Side-chain replacements in a minibinder for an IS110 family transposase

The target was an IS110 family transposase from Actinomycetes.

Target sequence: MTSMTVGPTEQVVSRQIIIGVDTHKYAHVAVALDHLGARIAAQHVAANREGYAQLEAWAASLAGNGRVLAYGVEGTGSYGVGLASFLRRAGHRVIEVNRGDRRSRRSNGKSDTLDAEAAARAVLGIARRSRSQPTGPLR

Starting binder sequence: PSPLQTYAKSILRRLEESGVDPKKKARLRRRLEALIRDGEPTKENWEKALEVRDEVFDAIANQ

The predicted pose of the binder on its target:
């Protein structure tokens, strides 16, 4: 690592993004989409407070001067509960994702990154509405 | 920059954009700036970052 503490401004990033998260017992996988649905990046973090902070920081760095419009999180009542609570405390918009049909395919060795991307896409339209937190047609 | 420094910068941005009392904002800013300046990603420094994060968001919620 170079000795740079705060790099000079070389490029000002300003994006509105959506983060989808596929949650597991010991780790979470996140995918970022821009507001048009183009995939930007993916990240893996540990399922603990340091990992939640790293995920939040990663998302903030991708958005730059913009913002994270919403996090679509799978399993907010199970493996995703800690992350959802952590994000909500900071005022982030967390939308619960129900992925029943995606779960039926896991016997085929699905990628966690694909599941995280699907979570982001599931909330994309809702996330772009900035007026209120919709309850959404969750099953 | 380290993940810890990046995180502290994101929290500082949220604080600076807030309407938190200027005196309280200055105290919280100093703690975040220390992490940005000396932010080795040790367990201790993550705990400090998470503690100051909680205080920042509590302050924003009470503004």
């Amino acid at each position: 690592m170079t000795s740079m503490t705060v790099g000079p401004t070389e490029q000002v990033v300003s994006r509105q993004i959506i983060i989808g998260v596929d949650t597991h017992k010991y780790a979470h996988v996140a995918v970022a989409l821009d507001h048009l649905g183009a995939r930007i990046a993916a990240q893996h973090v540990a399922a603990n407070r340091e990992g939640y902070a790293q995920l939040e920081a990663w998302a903030a760095s991708l958005a730059g001067n913009g913002r994270v419009l919403a996090y679509g999180v799978e399993g907010t009542g199970s493996y995703g509960v800690g992350l959802a609570s952590f994000l909500r405390r900071a005022g982030h918009r967390v939308i619960e994702v129900n992925r029943g049909d995606r779960r039926s395919r896991r016997s085929n060795g699905k990628s966690d990154t694909l599941d995280a991307e699907a979570a982001a896409r599931a909330v994309l339209g809702i996330a772009r509405r900035s007026r209120s937190q919709p309850t959404g047609p969750l099953r | 920059p380290s993940p810890l420094q990046t995180y502290a910068k994101s929290i500082l941005r949220r604080l600076e954009e807030s309407g938190v009392d200027p005196k309280k904002k200055a105290r919280l800013r100093r703690r975040l700036e220390a992490l940005i300046r000396d932010g080795e990603p040790t367990k201790e420094n993550w705990e400090k970052a998470l503690e100051v994060r909680d205080e920042v968001f509590d302050a924003i919620a009470n503004q």

All structures and binding outcomes described here were computed, and none was measured.

The first mutant carried Y7->V in helix 1 of the binder. In the starting design, which served as the initial reference, Y7 lay against target residues A53, E56 and A57 and formed a hydrogen bond with E56. Once the replacement was made, the predicted interaction was severely undermined. The mutant could not be placed on the target with confidence, probably because valine was too short to cover the surface reached by the ring.

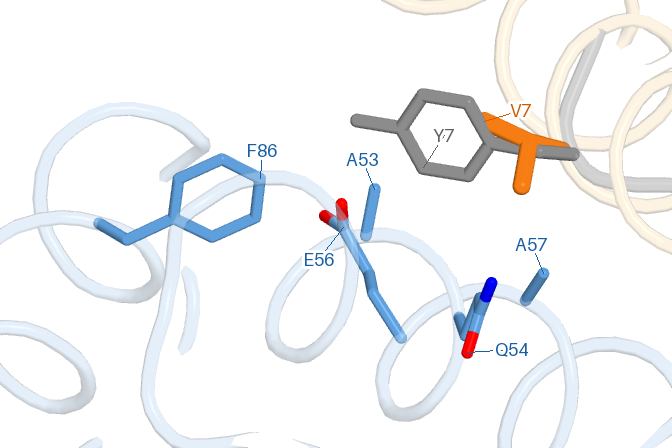
Y7->V overlaid on the reference pose near target A53, E56 and A57, with the old side chain in gray, the new one in orange and target residues in blue. In every panel, a dashed line is a polar contact in that particular model; the discussion ignores those that don't recur across predictions.

The replacement L50->R was evaluated in helix 3, where the binder's leucine rested on target R49 and F86. The resulting protein was predicted to be a much looser binder than the reference. No reliable arrangement of the complex emerged. Arginine presumably spoiled a nonpolar contact with F86 while bringing a positive charge close to that of R49.

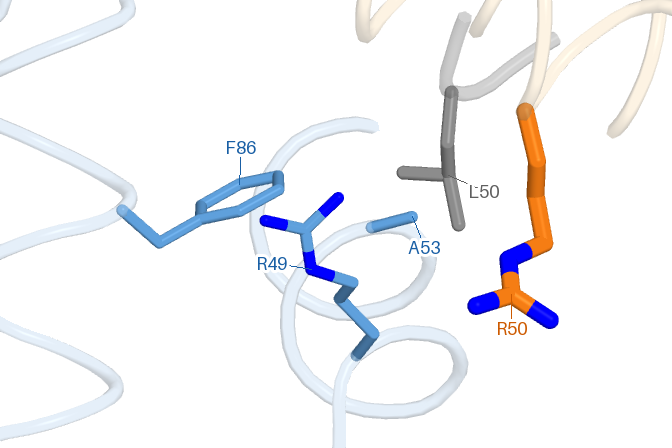
L50->R with target R49, A53 and F86.

Next came R53->N, also in helix 3. The binder's arginine formed a salt bridge with target E56, lay against F86 and donated a hydrogen bond to the F86 backbone. Predicted affinity worsened greatly, and the binding geometry became uncertain. Asparagine can form hydrogen bonds, but it probably lacked the reach to do so here and offered little surface to F86.

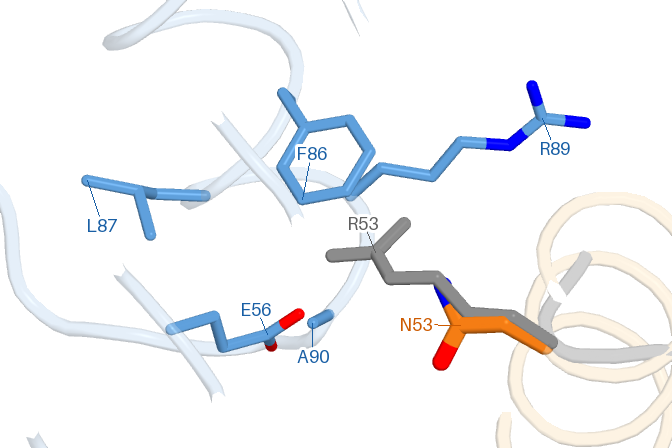
R53->N overlaid on the reference pose near target E56, F86 and R89.

R53->L put a nonpolar residue in place of the same arginine, the partner of target E56 and F86. This mutant seemed, in the prediction, to bind far less strongly than the reference. It too lacked a dependable pose. Leucine has no polar group to offer the F86 backbone, and the result suggested that hydrophobicity alone was insufficient at this position.

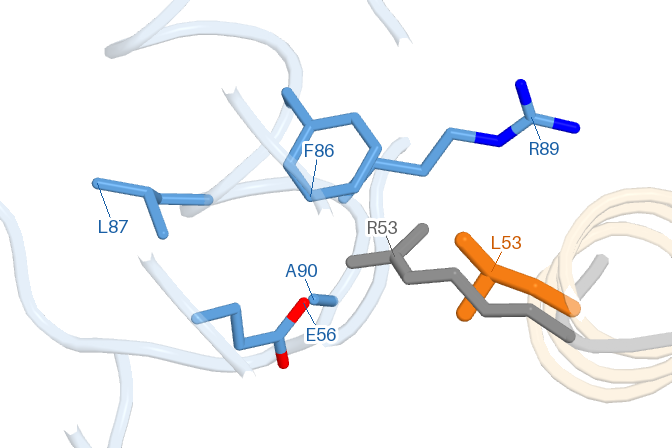
R53->L with target E56, F86 and R89.

In L50->Y, an aromatic ring replaced the binder leucine that touched target R49 and F86. The replacement appeared to leave computed affinity much lower. No convincing complex was obtained. Although tyrosine can stack against both arginine and phenylalanine, its long, rigid side chain may not have fitted the space that leucine occupied.

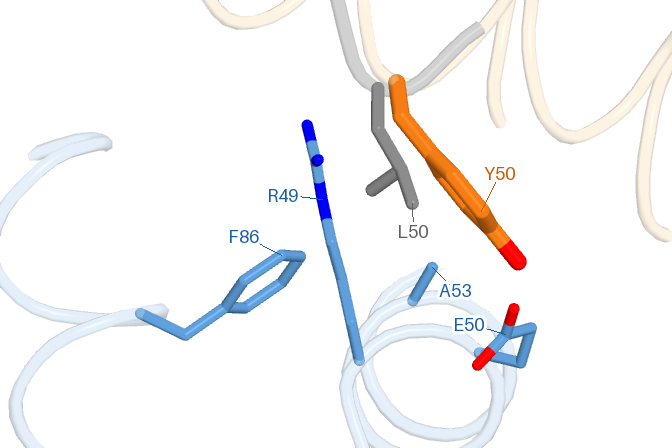
L50->Y with target R49, E50, A53 and F86.

The following mutant combined L50->N and D54->E, one turn apart in helix 3. Beside the leucine's contacts with target R49 and F86, the binder's D54 formed salt bridges with R49 and R89 and packed against R89. For this pair, predicted binding was far lower, with no well-defined pose. The polar asparagine may have been enough to cause the loss, but the effect of lengthening the acid at position 54 could not be separated from it. The starting design remained the reference.

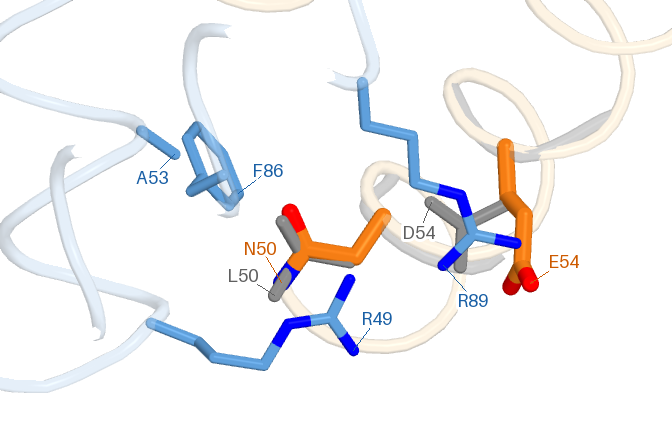
L50->N and D54->E overlaid on the reference pose near target R49, F86 and R89.

T6->V and R13->K were introduced together in helix 1. The binder's T6 only grazed target A57 and S61, and R13 made similarly faint contact with G64 and N65. Once both replacements were made, the predicted interaction was strengthened, and this mutant became the reference. V6 still only brushed A57 and S61, while K13 had no persistent partner. Exchanging a hydroxyl for a methyl group may have suited the neighborhood of A57, but the contacts did not explain the gain, and neither replacement could be credited alone.

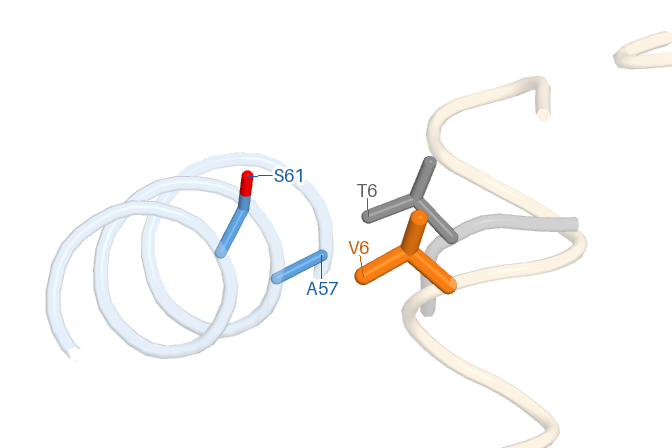
T6->V with target A57 and S61.

L50->E was then evaluated, placing an acid where the binder's leucine met target R49 and F86. The mutant was predicted to be a far looser binder than the reference, and its position on the target was unresolved. A salt bridge with R49 was chemically possible, but any such benefit was probably outweighed by the cost of burying a carboxylate against F86.

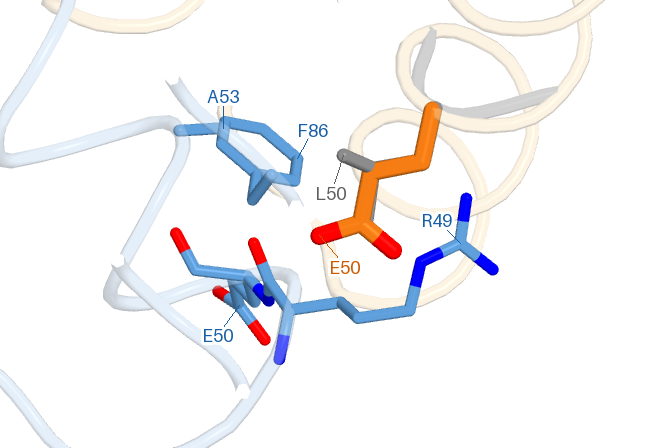
L50->E overlaid on the reference pose near target R49, E50 and F86.

Another mutant carried R53->Y, removing the binder arginine that paired with target E56 and contacted both the ring and backbone of F86. Predicted affinity improved, and the replacement was carried into the reference. Y53 gave up the salt bridge but kept the hydrogen bond to the F86 backbone, and it packed against both F86 and R89. Elsewhere, binder V6 settled against target A57 and binder D54 gained a backbone hydrogen bond with R89, while binder Y7 lost its hydrogen bond to E56.

The positive charge at position 53 was therefore dispensable in the model. Arginine and tyrosine share long reach, a flat surface and a hydrogen-bond donor at the tip. This combination, which neither asparagine nor leucine provides, was probably what the site required.

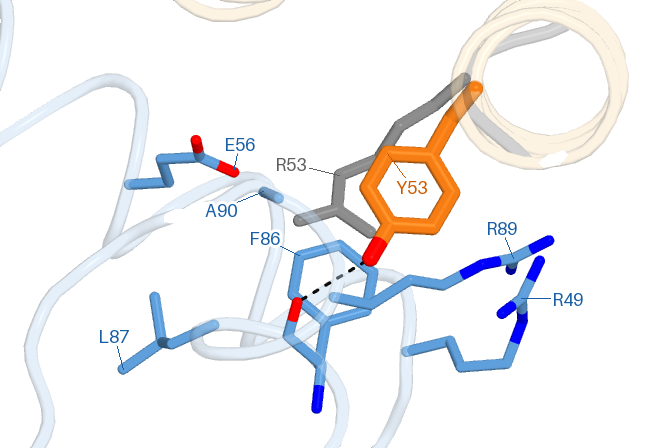
R53->Y with target E56, F86, R89 and A90.

K25->I altered helix 2 of the binder, at a lysine with no lasting contact with the target. The mutant seemed to bind less strongly than the reference in the prediction, and it was set aside. I25 had no lasting contact either, so the interface offered no explanation. An exposed, beta-branched hydrophobic residue may simply have suited this helix less well than lysine.

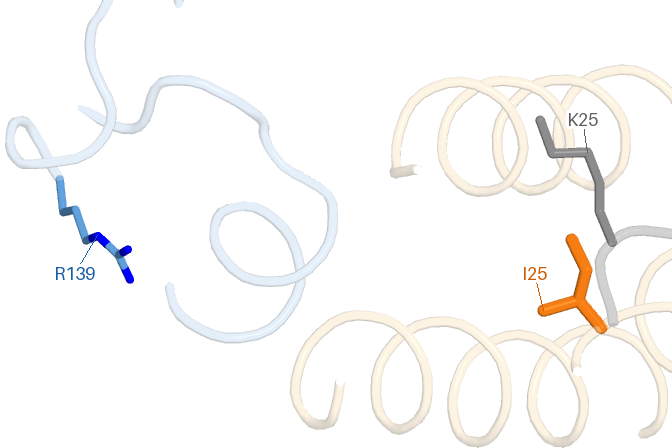
K25->I with target R139.

F57->D exchanged a ring for a small acid in helix 3, where the binder's phenylalanine lay across target R89 and A90. This replacement appeared to leave predicted affinity far lower. The mutant had no trustworthy pose. Despite the nearby charge of R89, the site probably needed a broad nonpolar face to cover A90 and the hydrocarbon portion of the arginine.

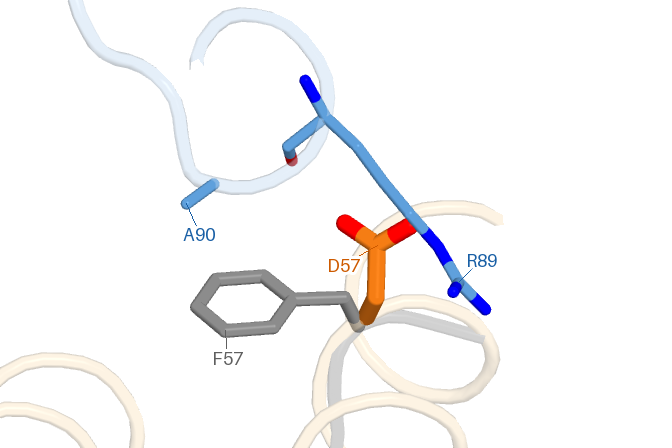
F57->D overlaid on the reference pose near target R89 and A90.

Y7->F removed the hydroxyl group from the binder's tyrosine in helix 1, which in the current reference packed against target A53 and E56. For this mutant, predicted binding was higher, and it became the new reference. F7 retained both contacts and also reached F86. Because the hydrogen bond to E56 had already disappeared with R53->Y, the hydroxyl may have been left without a useful partner. Removing it probably let the ring sit more comfortably beside F86.

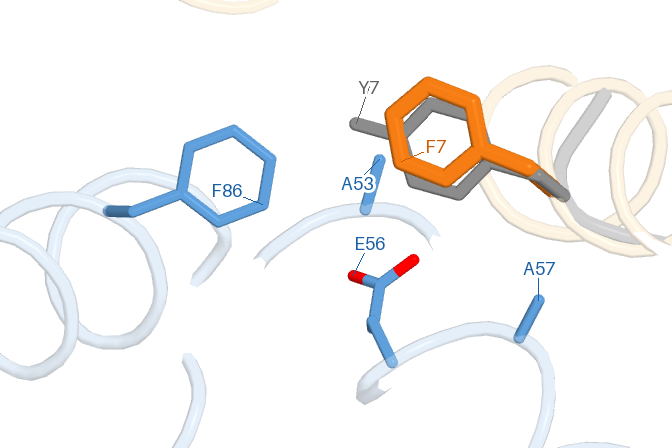
Y7->F with target A53, E56, A57 and F86.

S10->E in helix 1 was combined with R37->A in helix 2. The binder's S10 lightly touched target E56, whereas R37 had no regular contact with the target. Once these replacements were made, the modelled interaction was greatly undermined, and no credible pose remained. A larger, negatively charged residue beside E56 could have caused crowding and repulsion. However, loss of R37 might also have affected the binder's own fold, and the two effects were not tested separately.

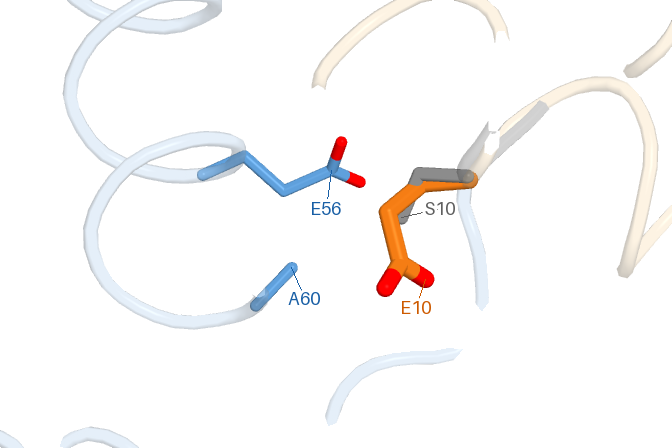
S10->E overlaid on the reference pose near target E56 and A60.

K9->M and K13->R were evaluated together, at two helix 1 lysines that did not consistently touch the target. The mutant was predicted to be about as tight a binder as the reference, which was retained. Neither new side chain found a stable partner on the target. The apparently harmless return of arginine to position 13 hinted that V6 accounted for the earlier gain, although the accompanying replacements left this uncertain.

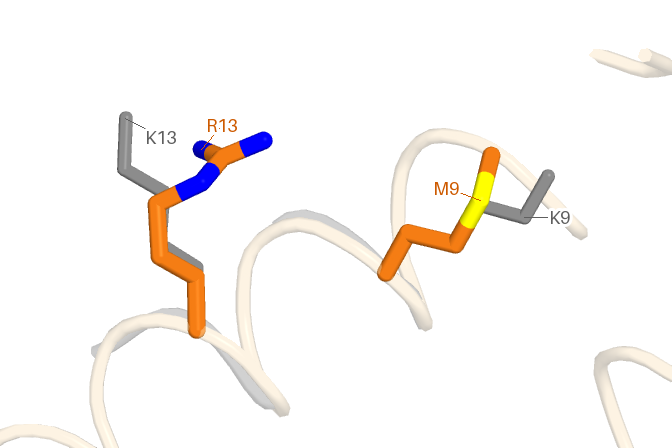
K9->M and K13->R, with no target residue close enough to be drawn.

L50->M substituted another nonpolar side chain for the binder's leucine, which by now contacted target E50 as well as R49 and F86. Predicted affinity worsened sharply. M50 still packed against R49 and F86 but no longer against E50, a small difference that did not fully account for so large a drop. Taken with the other replacements at this position, the result suggested that leucine's compact, branched shape mattered in addition to its hydrophobicity.

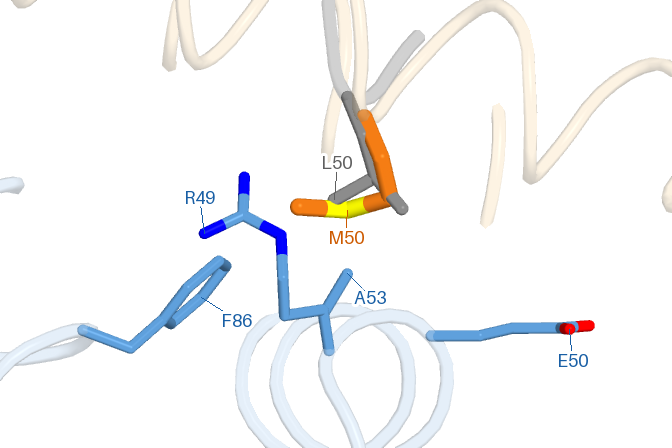
L50->M with target R49, E50, A53 and F86.

F7->V shortened the helix 1 side chain that lay against target A53, E56 and F86. According to the prediction, this mutant bound far less strongly than the reference. As with valine in the starting design, the complex could not be modelled with confidence. Since tyrosine and phenylalanine were both accommodated, the important feature was most likely a ring large enough to span this patch.

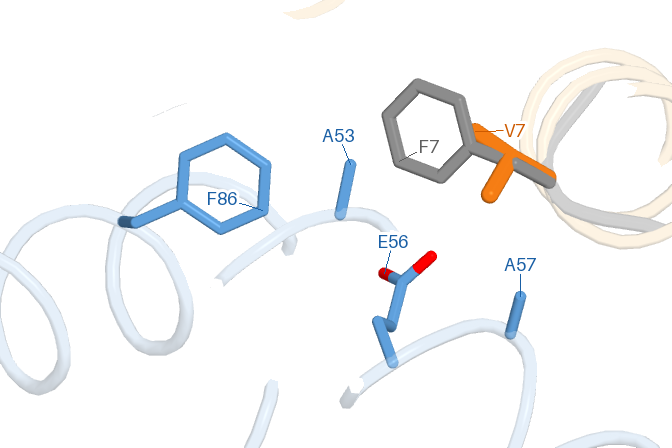
F7->V overlaid on the reference pose near target A53, E56 and F86.

R14->N replaced the binder arginine that reached from helix 1 to form a hydrogen bond with the backbone of target A90. The replacement appeared to leave computed affinity much lower, and no secure pose was found. Asparagine was probably too short to reach the same backbone group, although loss of the positive charge may also have contributed.

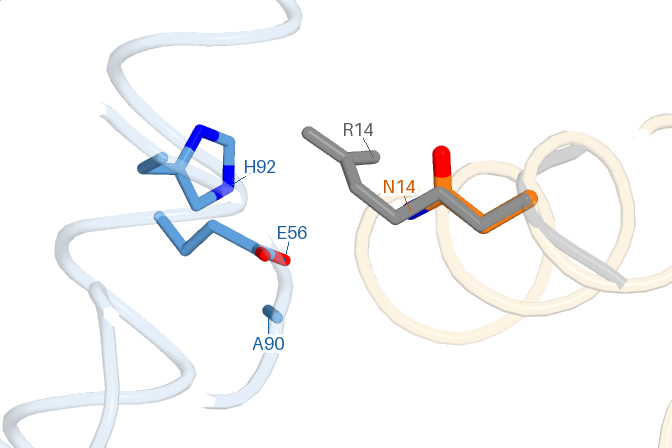
R14->N overlaid on the reference pose near target E56, A90 and H92.

The best design overall was the reference established by Y7->F, which also carried T6->V, R13->K and R53->Y. It had a confidently modelled interface and was predicted to bind far better than the starting design.

Final binder sequence: PSPLQVFAKSILKRLEESGVDPKKKARLRRRLEALIRDGEPTKENWEKALEVYDEVFDAIANQ

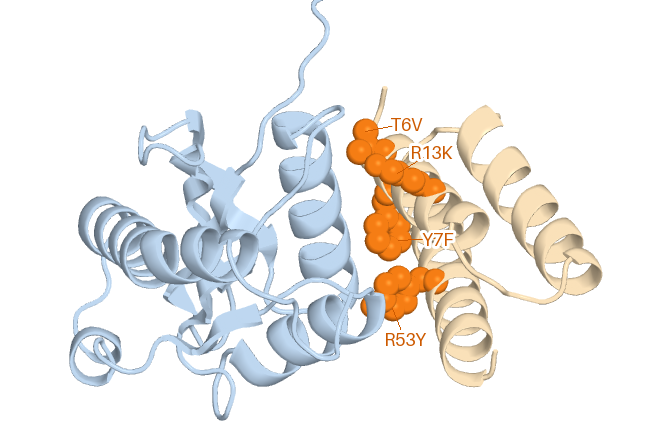
The whole final complex, with the target in pale blue, the binder in pale orange and the side chains that differ from the start as orange spheres.

Taken together, the predictions favored a binder whose first and third helices covered the target's helical surface around A53, F86, R89 and A90 with closely fitting side chains. They favored an aromatic ring at binder position 7, preferably phenylalanine once Y53 was present, and leucine at position 50 over every alternative tried. Position 53 appeared to need a long, flat residue able to form a hydrogen bond with the F86 backbone, with tyrosine preferred to arginine. Phenylalanine at position 57 and arginine at position 14 were also favored, each over a single shorter, polar alternative.

Other parts of the modelled interface were less directly tested. Binder V6 rested on target A57, and W46 covered E50, A53 and Q54. Binder D54 formed salt bridges with target R49 and R89, and D58 with R89, suggesting that acids suited these positions. The predictions argued against valine at position 7, short side chains at 14 and 53, isoleucine at 25 and, less certainly, an acid at 10. They also argued against trading the nonpolar packing at 50 or 57 for a charge, even where an oppositely charged target residue lay close by.